Designing a minibinder against a DUF1918 domain-containing protein from Actinomycetes

Target sequence: MKAQPGDWLVVHSHIEGRHDRRAEILATGPDGEPPFTVRWTDDEHEGLFFPGPDSQILTPAEQAAHARAEAELIDRVQATIGRTTTDR

Starting binder sequence: SREERRRWLLWVFRAVLRLAERYARSPRDREKVRRLRELLRRYRDDPFRLGKVAAREFFGIDDLDEDDEENYSYYGNLMAELAEEMRRRRAQ

Modelled complex:
Amino acid sequence: MKAQPGDWLVVHSHIEGRHDRRAEILATGPDGEPPFTVRWTDDEHEGLFFPGPDSQILTPAEQAAHARAEAELIDRVQATIGRTTTDR
Amino acid sequence: SREERRRWLLWVFRAVLRLAERYARSPRDREKVRRLRELLRRYRDDPFRLGKVAAREFFGIDDLDEDDEENYSYYGNLMAELAEEMRRRRAQ
Repeated sequence: MKAQPGDWLVVHSHIEGRHDRRAEILATGPDGEPPFTVRWTDDEHEGLFFPGPDSQILTPAEQAAHARAEAELIDRVQATIGRTTTDR
Repeated sequence: SREERRRWLLWVFRAVLRLAERYARSPRDREKVRRLRELLRRYRDDPFRLGKVAAREFFGIDDLDEDDEENYSYYGNLMAELAEEMRRRRAQ
């Protein structure tokens, strides 16, 4: 599994019963090979990471598209919640 | 799959061993490299057990199920941390 600096990482966590973790890939090995140096978005910790079967690599464009889609969904949900609350 | 997780974990252990051999400078870190090499040799046919034994030996962690393949990612993250710690000590 190869990546470039600026790509994004999503990792499913099974041990802690927690939701997925996300990280920015800061550096790679030669030819984009792992291990990666990543910065985790939830605690800003930087460290080495070996991508595995439950890892997903996103390009910057894919990450931006996911962020935009999520923001649009949140806006729709908030508009619905706000309308319902106001009408009560 | 289980077989993909087994192959991945072995790959991580071999990669970490190579990094650790490159980074270790102190006698303590060189002994950790020797132990890691021996554990990999002894447990290569049972990667989930390899992960559990290494977690106990290098981090004192011993409260996980021995054959729980879902711990495989946690074991890999611990091994990545082992290599990173040696790298940081080398840079001092």

All structures and binding outcomes here are computer predictions, not laboratory measurements.

Round 1. The mutations N71R/N77D replace two asparagines in the binder's helix 4, which only graze target I15 and F49, respectively. Predicted affinity falls sharply, and the starting design is kept. The model cannot place the variant reliably. Even marginal contacts may be sensitive to added charge, though either mutation could be responsible.

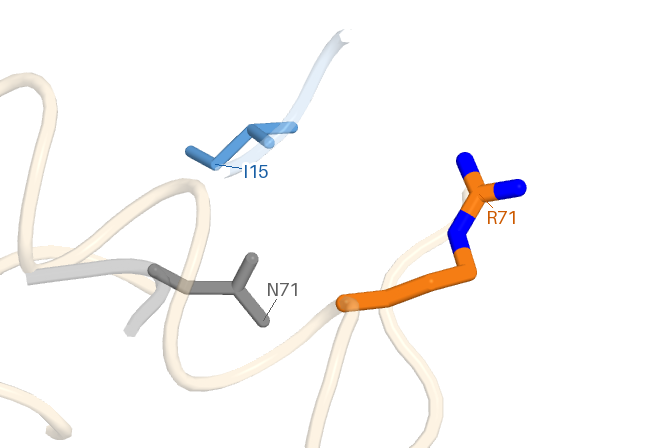
N71R overlaid on the earlier pose near target I15, with the old side chain gray, the new one orange and target residues blue. Here and below, any dashes link polar atoms that lie close in one sampled model; the text follows the consensus of the predictions, so the two can differ.

Round 2. R5M/N71E changes R5 in helix 1, which forms a salt bridge with target D54, and N71 beside target I15. Computed binding goes down steeply. No dependable complex emerges. Neutral methionine cannot form the salt bridge, but the new charge at 71 may matter as much.

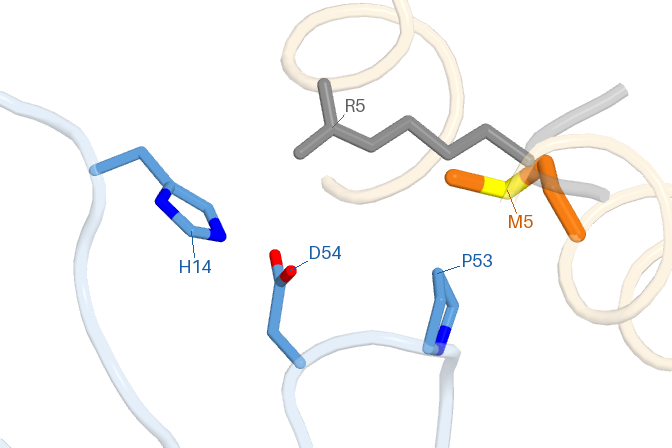
R5M with target H14, P53 and D54.

Round 3. E70L/R88F makes two helix 4 positions hydrophobic: E70 rests against target H14, and R88 brushes target H45 and E46. Predicted affinity is essentially unchanged, and the starting design stays. Neither new side chain keeps a lasting contact, while binder R5 gains a hydrogen bond to H14. The original contacts seem dispensable, or else compensated.

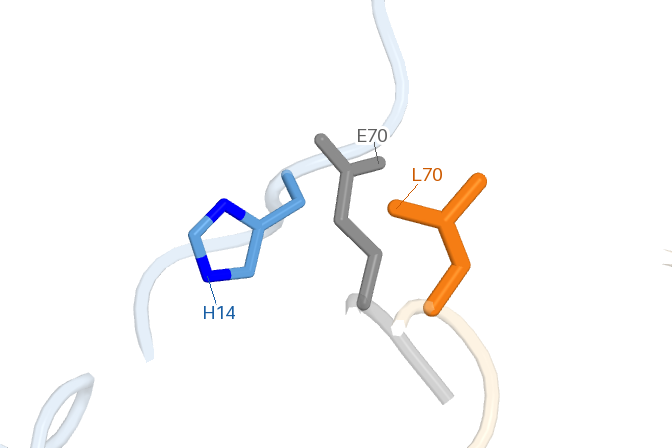
E70L with target H14.

Round 4. E70M/N71L puts nonpolar side chains at the neighbors facing target H14 and I15. The pair underperforms badly in silico, with no trustworthy binding mode. Since position 70 has already accepted leucine, suspicion leans toward the loss of N71.

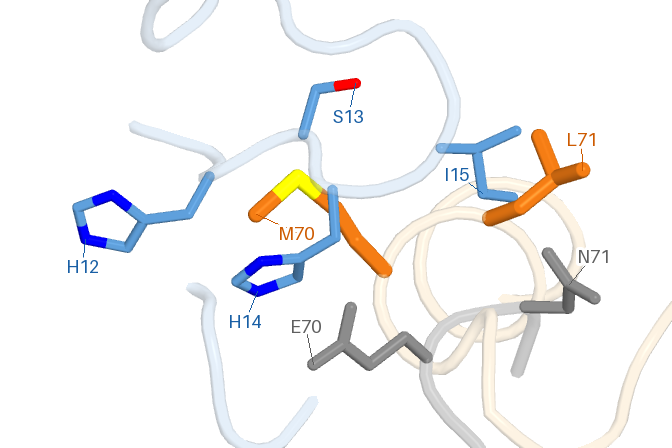
E70M/N71L overlaid on the earlier pose near target H12, S13, H14 and I15.

Round 5. W8F/W11M shrinks two tryptophans in helix 1. W8 lies along the target loop from F50 to P53 and hydrogen-bonds to the P51 backbone, while W11 contacts target P34 and F50. The variant is inferior by the score, and its placement is uncertain. Phenylalanine keeps a flat ring whereas methionine does not, so position 11 may be the costlier change.

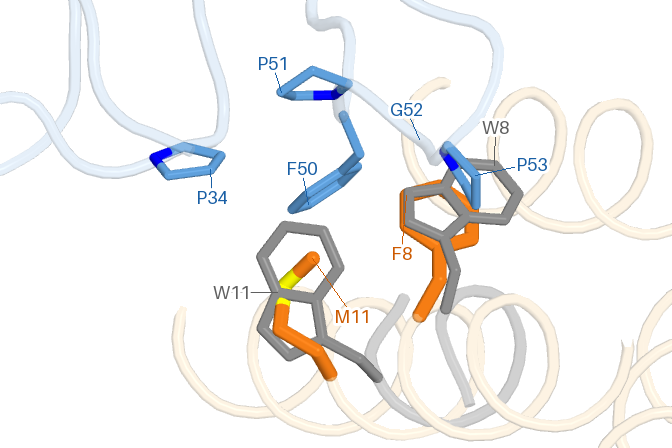
W8F/W11M with target P34 and F50 through P53.

Round 6. N71I/E84L alters two helix 4 residues that lightly touch target I15 and L48, respectively. Computed binding goes down. The model settles on no clear arrangement, but extra hydrophobicity near nonpolar target residues is apparently not enough.

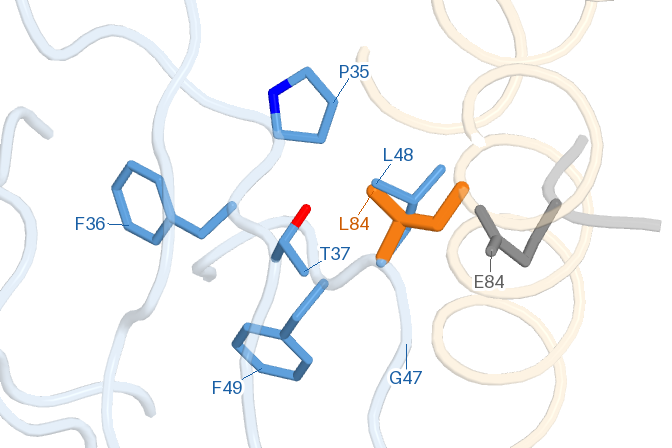
E84L overlaid on the earlier pose near target P35, G47, L48 and F49.

Round 7. N71Y/A80V enlarges N71, near target I15, and A80, which nestles against target L48 and F50 from helix 4. The pair is predicted to be severely damaging, and no reliable pose is found. Branched valine may crowd a close fit, although every variant lacking N71 has also lost ground.

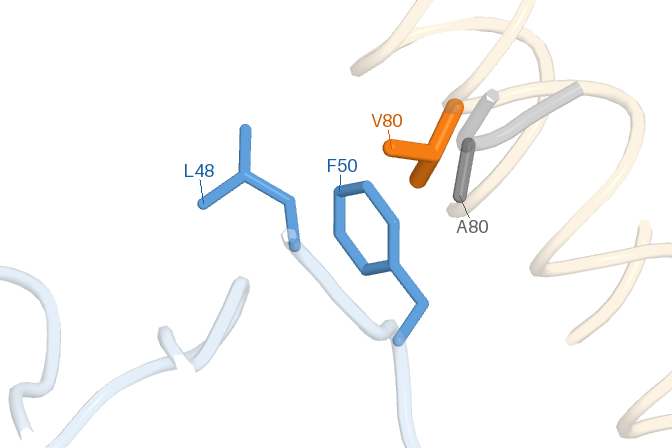
A80V with target L48 and F50.

Round 8. L19R/E70D changes L19 in helix 1, at the fringe of target P35 and F50, and shortens E70 against target H14. The pair is predicted to be tolerated, without a gain, and is not carried forward. R19 reaches target L48, while D70 only skims H14. Both positions probably lie at the rim, where charges can remain in water.

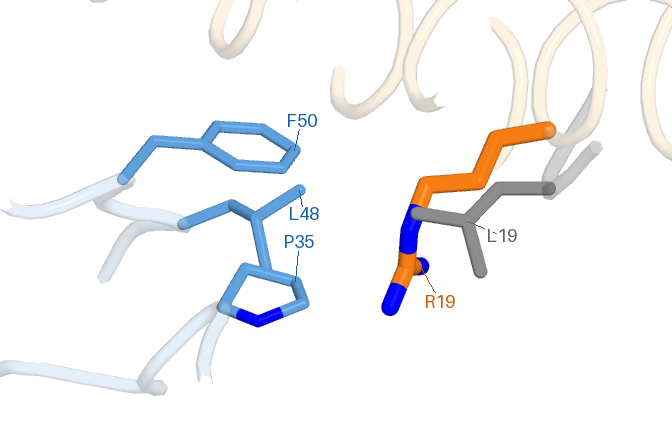
L19R with target P35, L48 and F50.

Round 9. V12T/V16Y replaces two helix 1 valines that press on target F50. Predicted affinity falls a long way, leaving the binding mode unresolved. Threonine brings a hydroxyl into a nonpolar contact and tyrosine adds considerable bulk, so either could disturb the fit around F50.

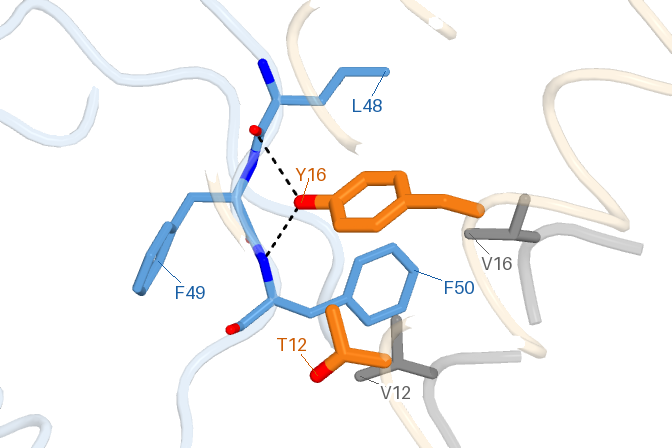
V12T/V16Y with target L48, F49 and F50.

Round 10. N77E/A80L changes N77, in glancing contact with target F49, and A80, against target L48 and F50. The result is far inferior by the score and cannot be positioned with confidence. Leucine may be too large at 80, and an acid at 77 may be unwelcome, as in round 1.

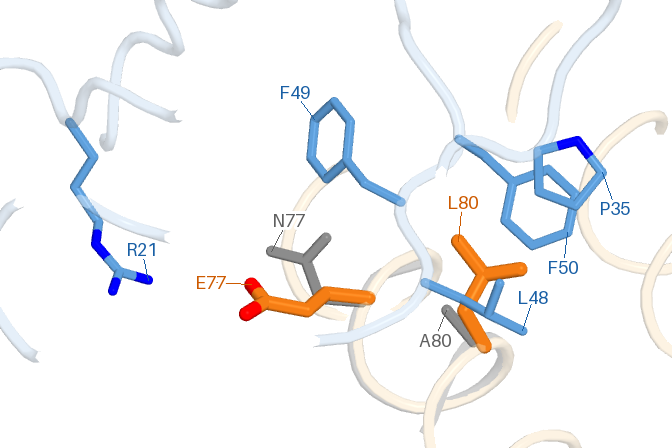
N77E/A80L overlaid on the earlier pose near target R21, L48, F49 and F50.

Round 11. W8I/E70H replaces the tryptophan covering target F50 to P53 and the glutamate at target H14. Computed binding goes down markedly, with no convincing complex. Position 70 has accepted some changes, so a plausible cause is that isoleucine lacks a flat face to lay against the loop.

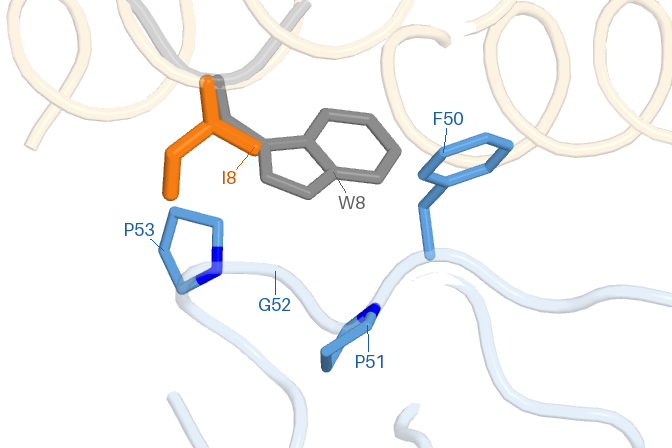
W8I overlaid on the earlier pose near target F50 through P53.

Round 12. R5K/W8M alters the salt bridge to target D54 and the ring on target F50 to P53. This variant underperforms by a wide margin in silico, and its pose is unreliable. Lysine preserves the positive charge, which suggests, without proving, that losing the ring at 8 matters more.

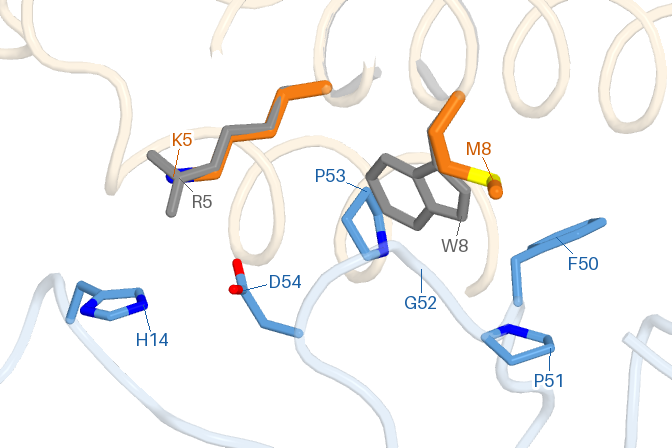
R5K/W8M overlaid on the earlier pose near target H14 and F50 through D54.

Round 13. A80K/E84K places lysines at A80, against target L48 and F50, and at E84, on the edge of L48. Predicted affinity falls heavily, and the model offers no firm placement. A long, charged side chain at 80 probably fits poorly against this hydrophobic patch.

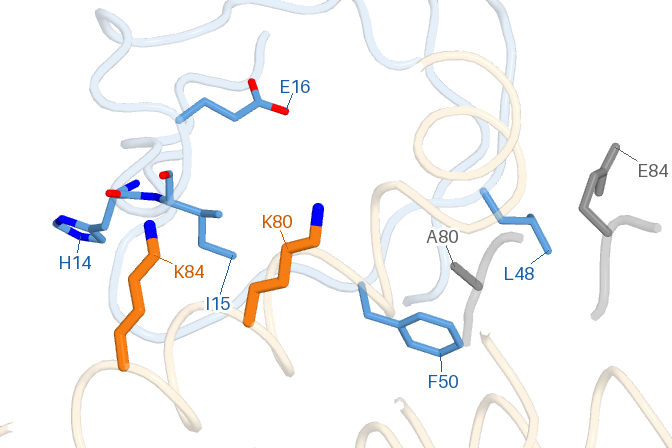
A80K/E84K overlaid on the earlier pose near target H14, I15, E16, L48 and F50.

Round 14. V16I/E84I puts isoleucine at V16, which contacts target F50, and E84, which grazes target L48. Computed binding goes down, so the starting design remains the best design so far. With no dependable pose, the cause is unclear: position 16 may lack room, or 84 may favor a polar residue.

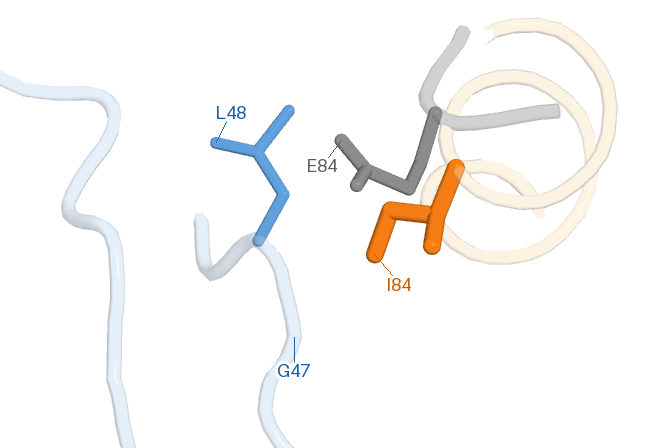
E84I with target G47 and L48.

Round 15. W8F/A83L pairs a smaller ring on target F50 to P53 with a larger side chain at A83, a helix 4 residue with no lasting target contact. Predicted affinity rises, making this the best design so far. F8 covers the same loop without the hydrogen bond to P51, and L83 reaches target L48 and F50. Binder L19 now rests on target P35, while binder Y72 loses its packing against target D54. Filling out the hydrophobic patch with L83 may explain the gain, since W8F brought none alongside W11M, but neither mutation is tested alone.

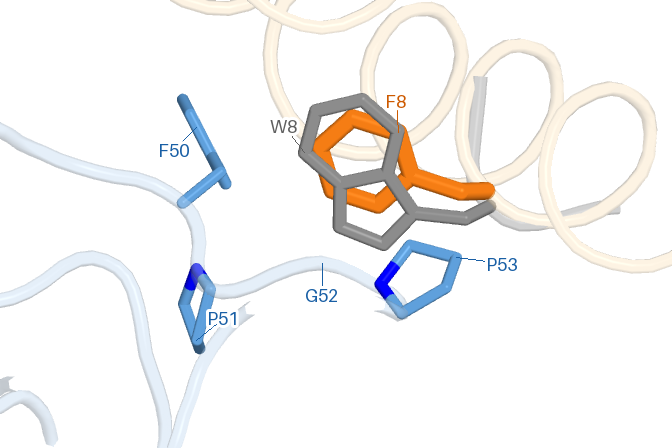
W8F with target F50, P51, G52 and P53.

Round 16. On this new background, A15R/A54I changes A15 in helix 1, which touches target F50, and binder A54 in helix 3, which has no steady target contact. The variant is inferior by the score and is dropped. R15 hydrogen-bonds to the backbone of target P34 instead of contacting F50, and I54 stays off the interface. That bond may not repay the cost of accommodating arginine, or I54 may disturb the binder's fold.

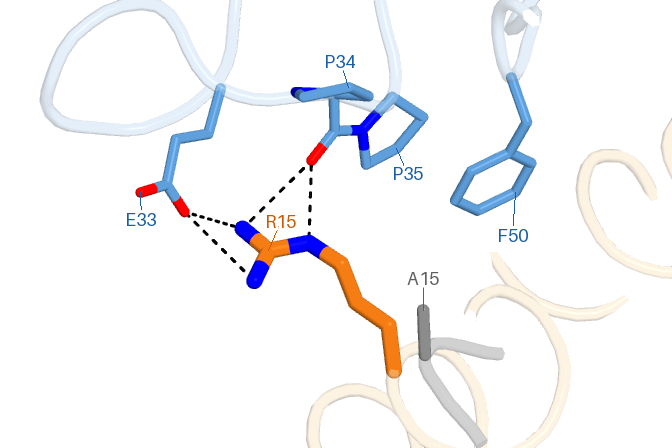
A15R with target E33, P34, P35 and F50.

Round 17. S73R/R87M changes two helix 4 residues: S73 makes no sustained target contact, and R87 leans on target L48. Computed binding goes up substantially, and this becomes the best design so far. R73 lies against target F49, hydrogen-bonds to the F50 backbone and forms a salt bridge with D54, whereas M87 only brushes L48. Among other binder residues, Y72 regains its packing on D54, R5 loses its salt bridge and A15 leaves F50. Arginine at 73 is the likelier source of the gain, since its long chain and charged tip suit this mixed nonpolar and acidic site, though M87 may contribute.

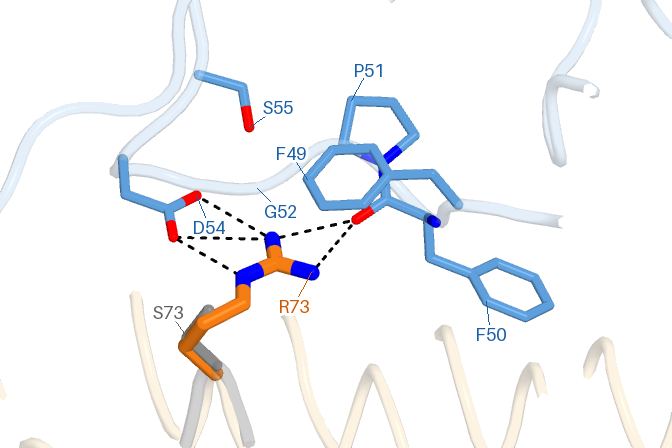
S73R with target F49, F50, P51, G52, D54 and S55.

Round 18. W11R/I61R replaces W11, against target P34 and F50, and I61, a binder loop residue with no stable target contact. The pair is predicted to be strongly damaging and is discarded. Neither arginine holds on to the target, and binder R73 loses its contacts with F49 and the F50 backbone. As in round 5, the large ring at 11 appears important, although R61 could also unsettle the binder.

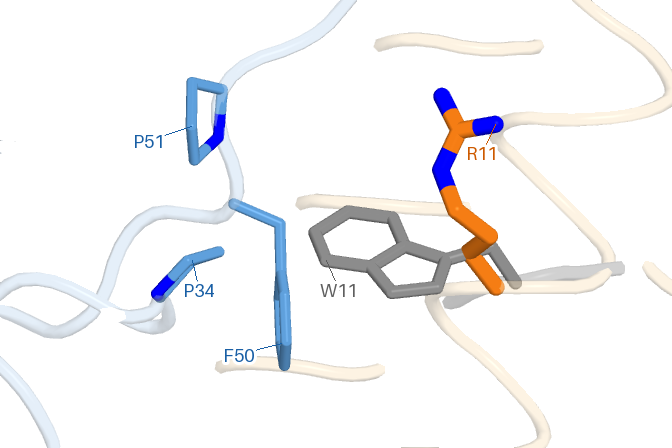
W11R with target P34, F50 and P51.

Round 19. Y72K/A80T changes Y72 in helix 4, which lies on target P53 and D54 and hydrogen-bonds to the D54 backbone, and A80, against target L48 and F50. Predicted affinity falls sharply, and no credible pose remains. A positive charge near D54 may be no substitute for the tyrosine ring, and threonine may crowd position 80.

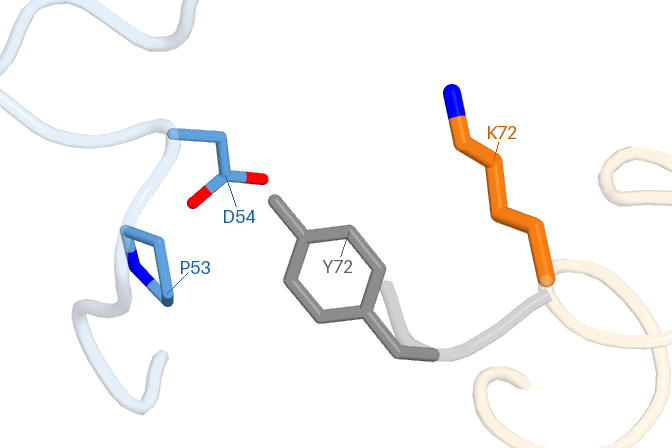
Y72K overlaid on the earlier pose near target P53 and D54.

The best design overall comes from round 17 and carries W8F/S73R/A83L/R87M. It far outperforms the starting design in silico, with a confidently modelled interface.

Final binder sequence: SREERRRFLLWVFRAVLRLAERYARSPRDREKVRRLRELLRRYRDDPFRLGKVAAREFFGIDDLDEDDEENYRYYGNLMAELLEEMMRRRAQ

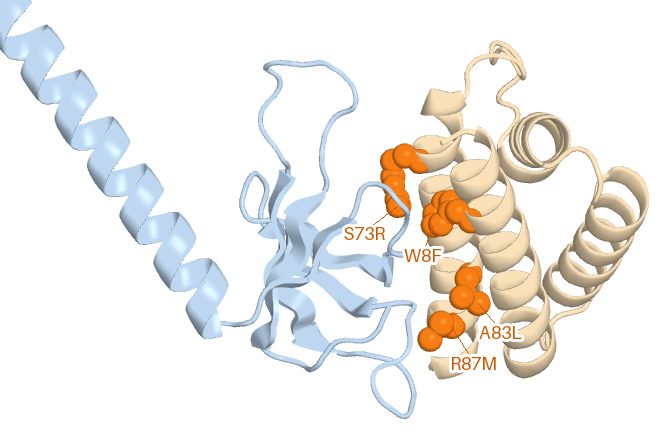
The final complex, with the target pale blue, the binder pale orange and side chains that differ from the start as orange spheres.

The predictions favor a binder that surrounds target F50 and the nearby L48 with closely fitting nonpolar side chains. Helix 1 supplies an aromatic ring at 8 along the loop from F50 to P53, tryptophan at 11 against P34 and F50, and compact valines at 12 and 16. Helix 4 supplies alanine at 80 and leucine at 83 against L48. At target D54, the favored partners are tyrosine at 72 and arginine at 73, which combine packing with backbone hydrogen bonds and, for arginine, a salt bridge.

Binder positions 19, 70 and 88 appear more permissive. The predictions disfavor enlarging A80, removing the rings at 8, 11 or 72, putting arginine at 15, and replacing N71, N77 or E84, whose light contacts do not explain their apparent sensitivity. Because every mutation is tested in a pair, these preferences are inferences, best supported where several variants agree.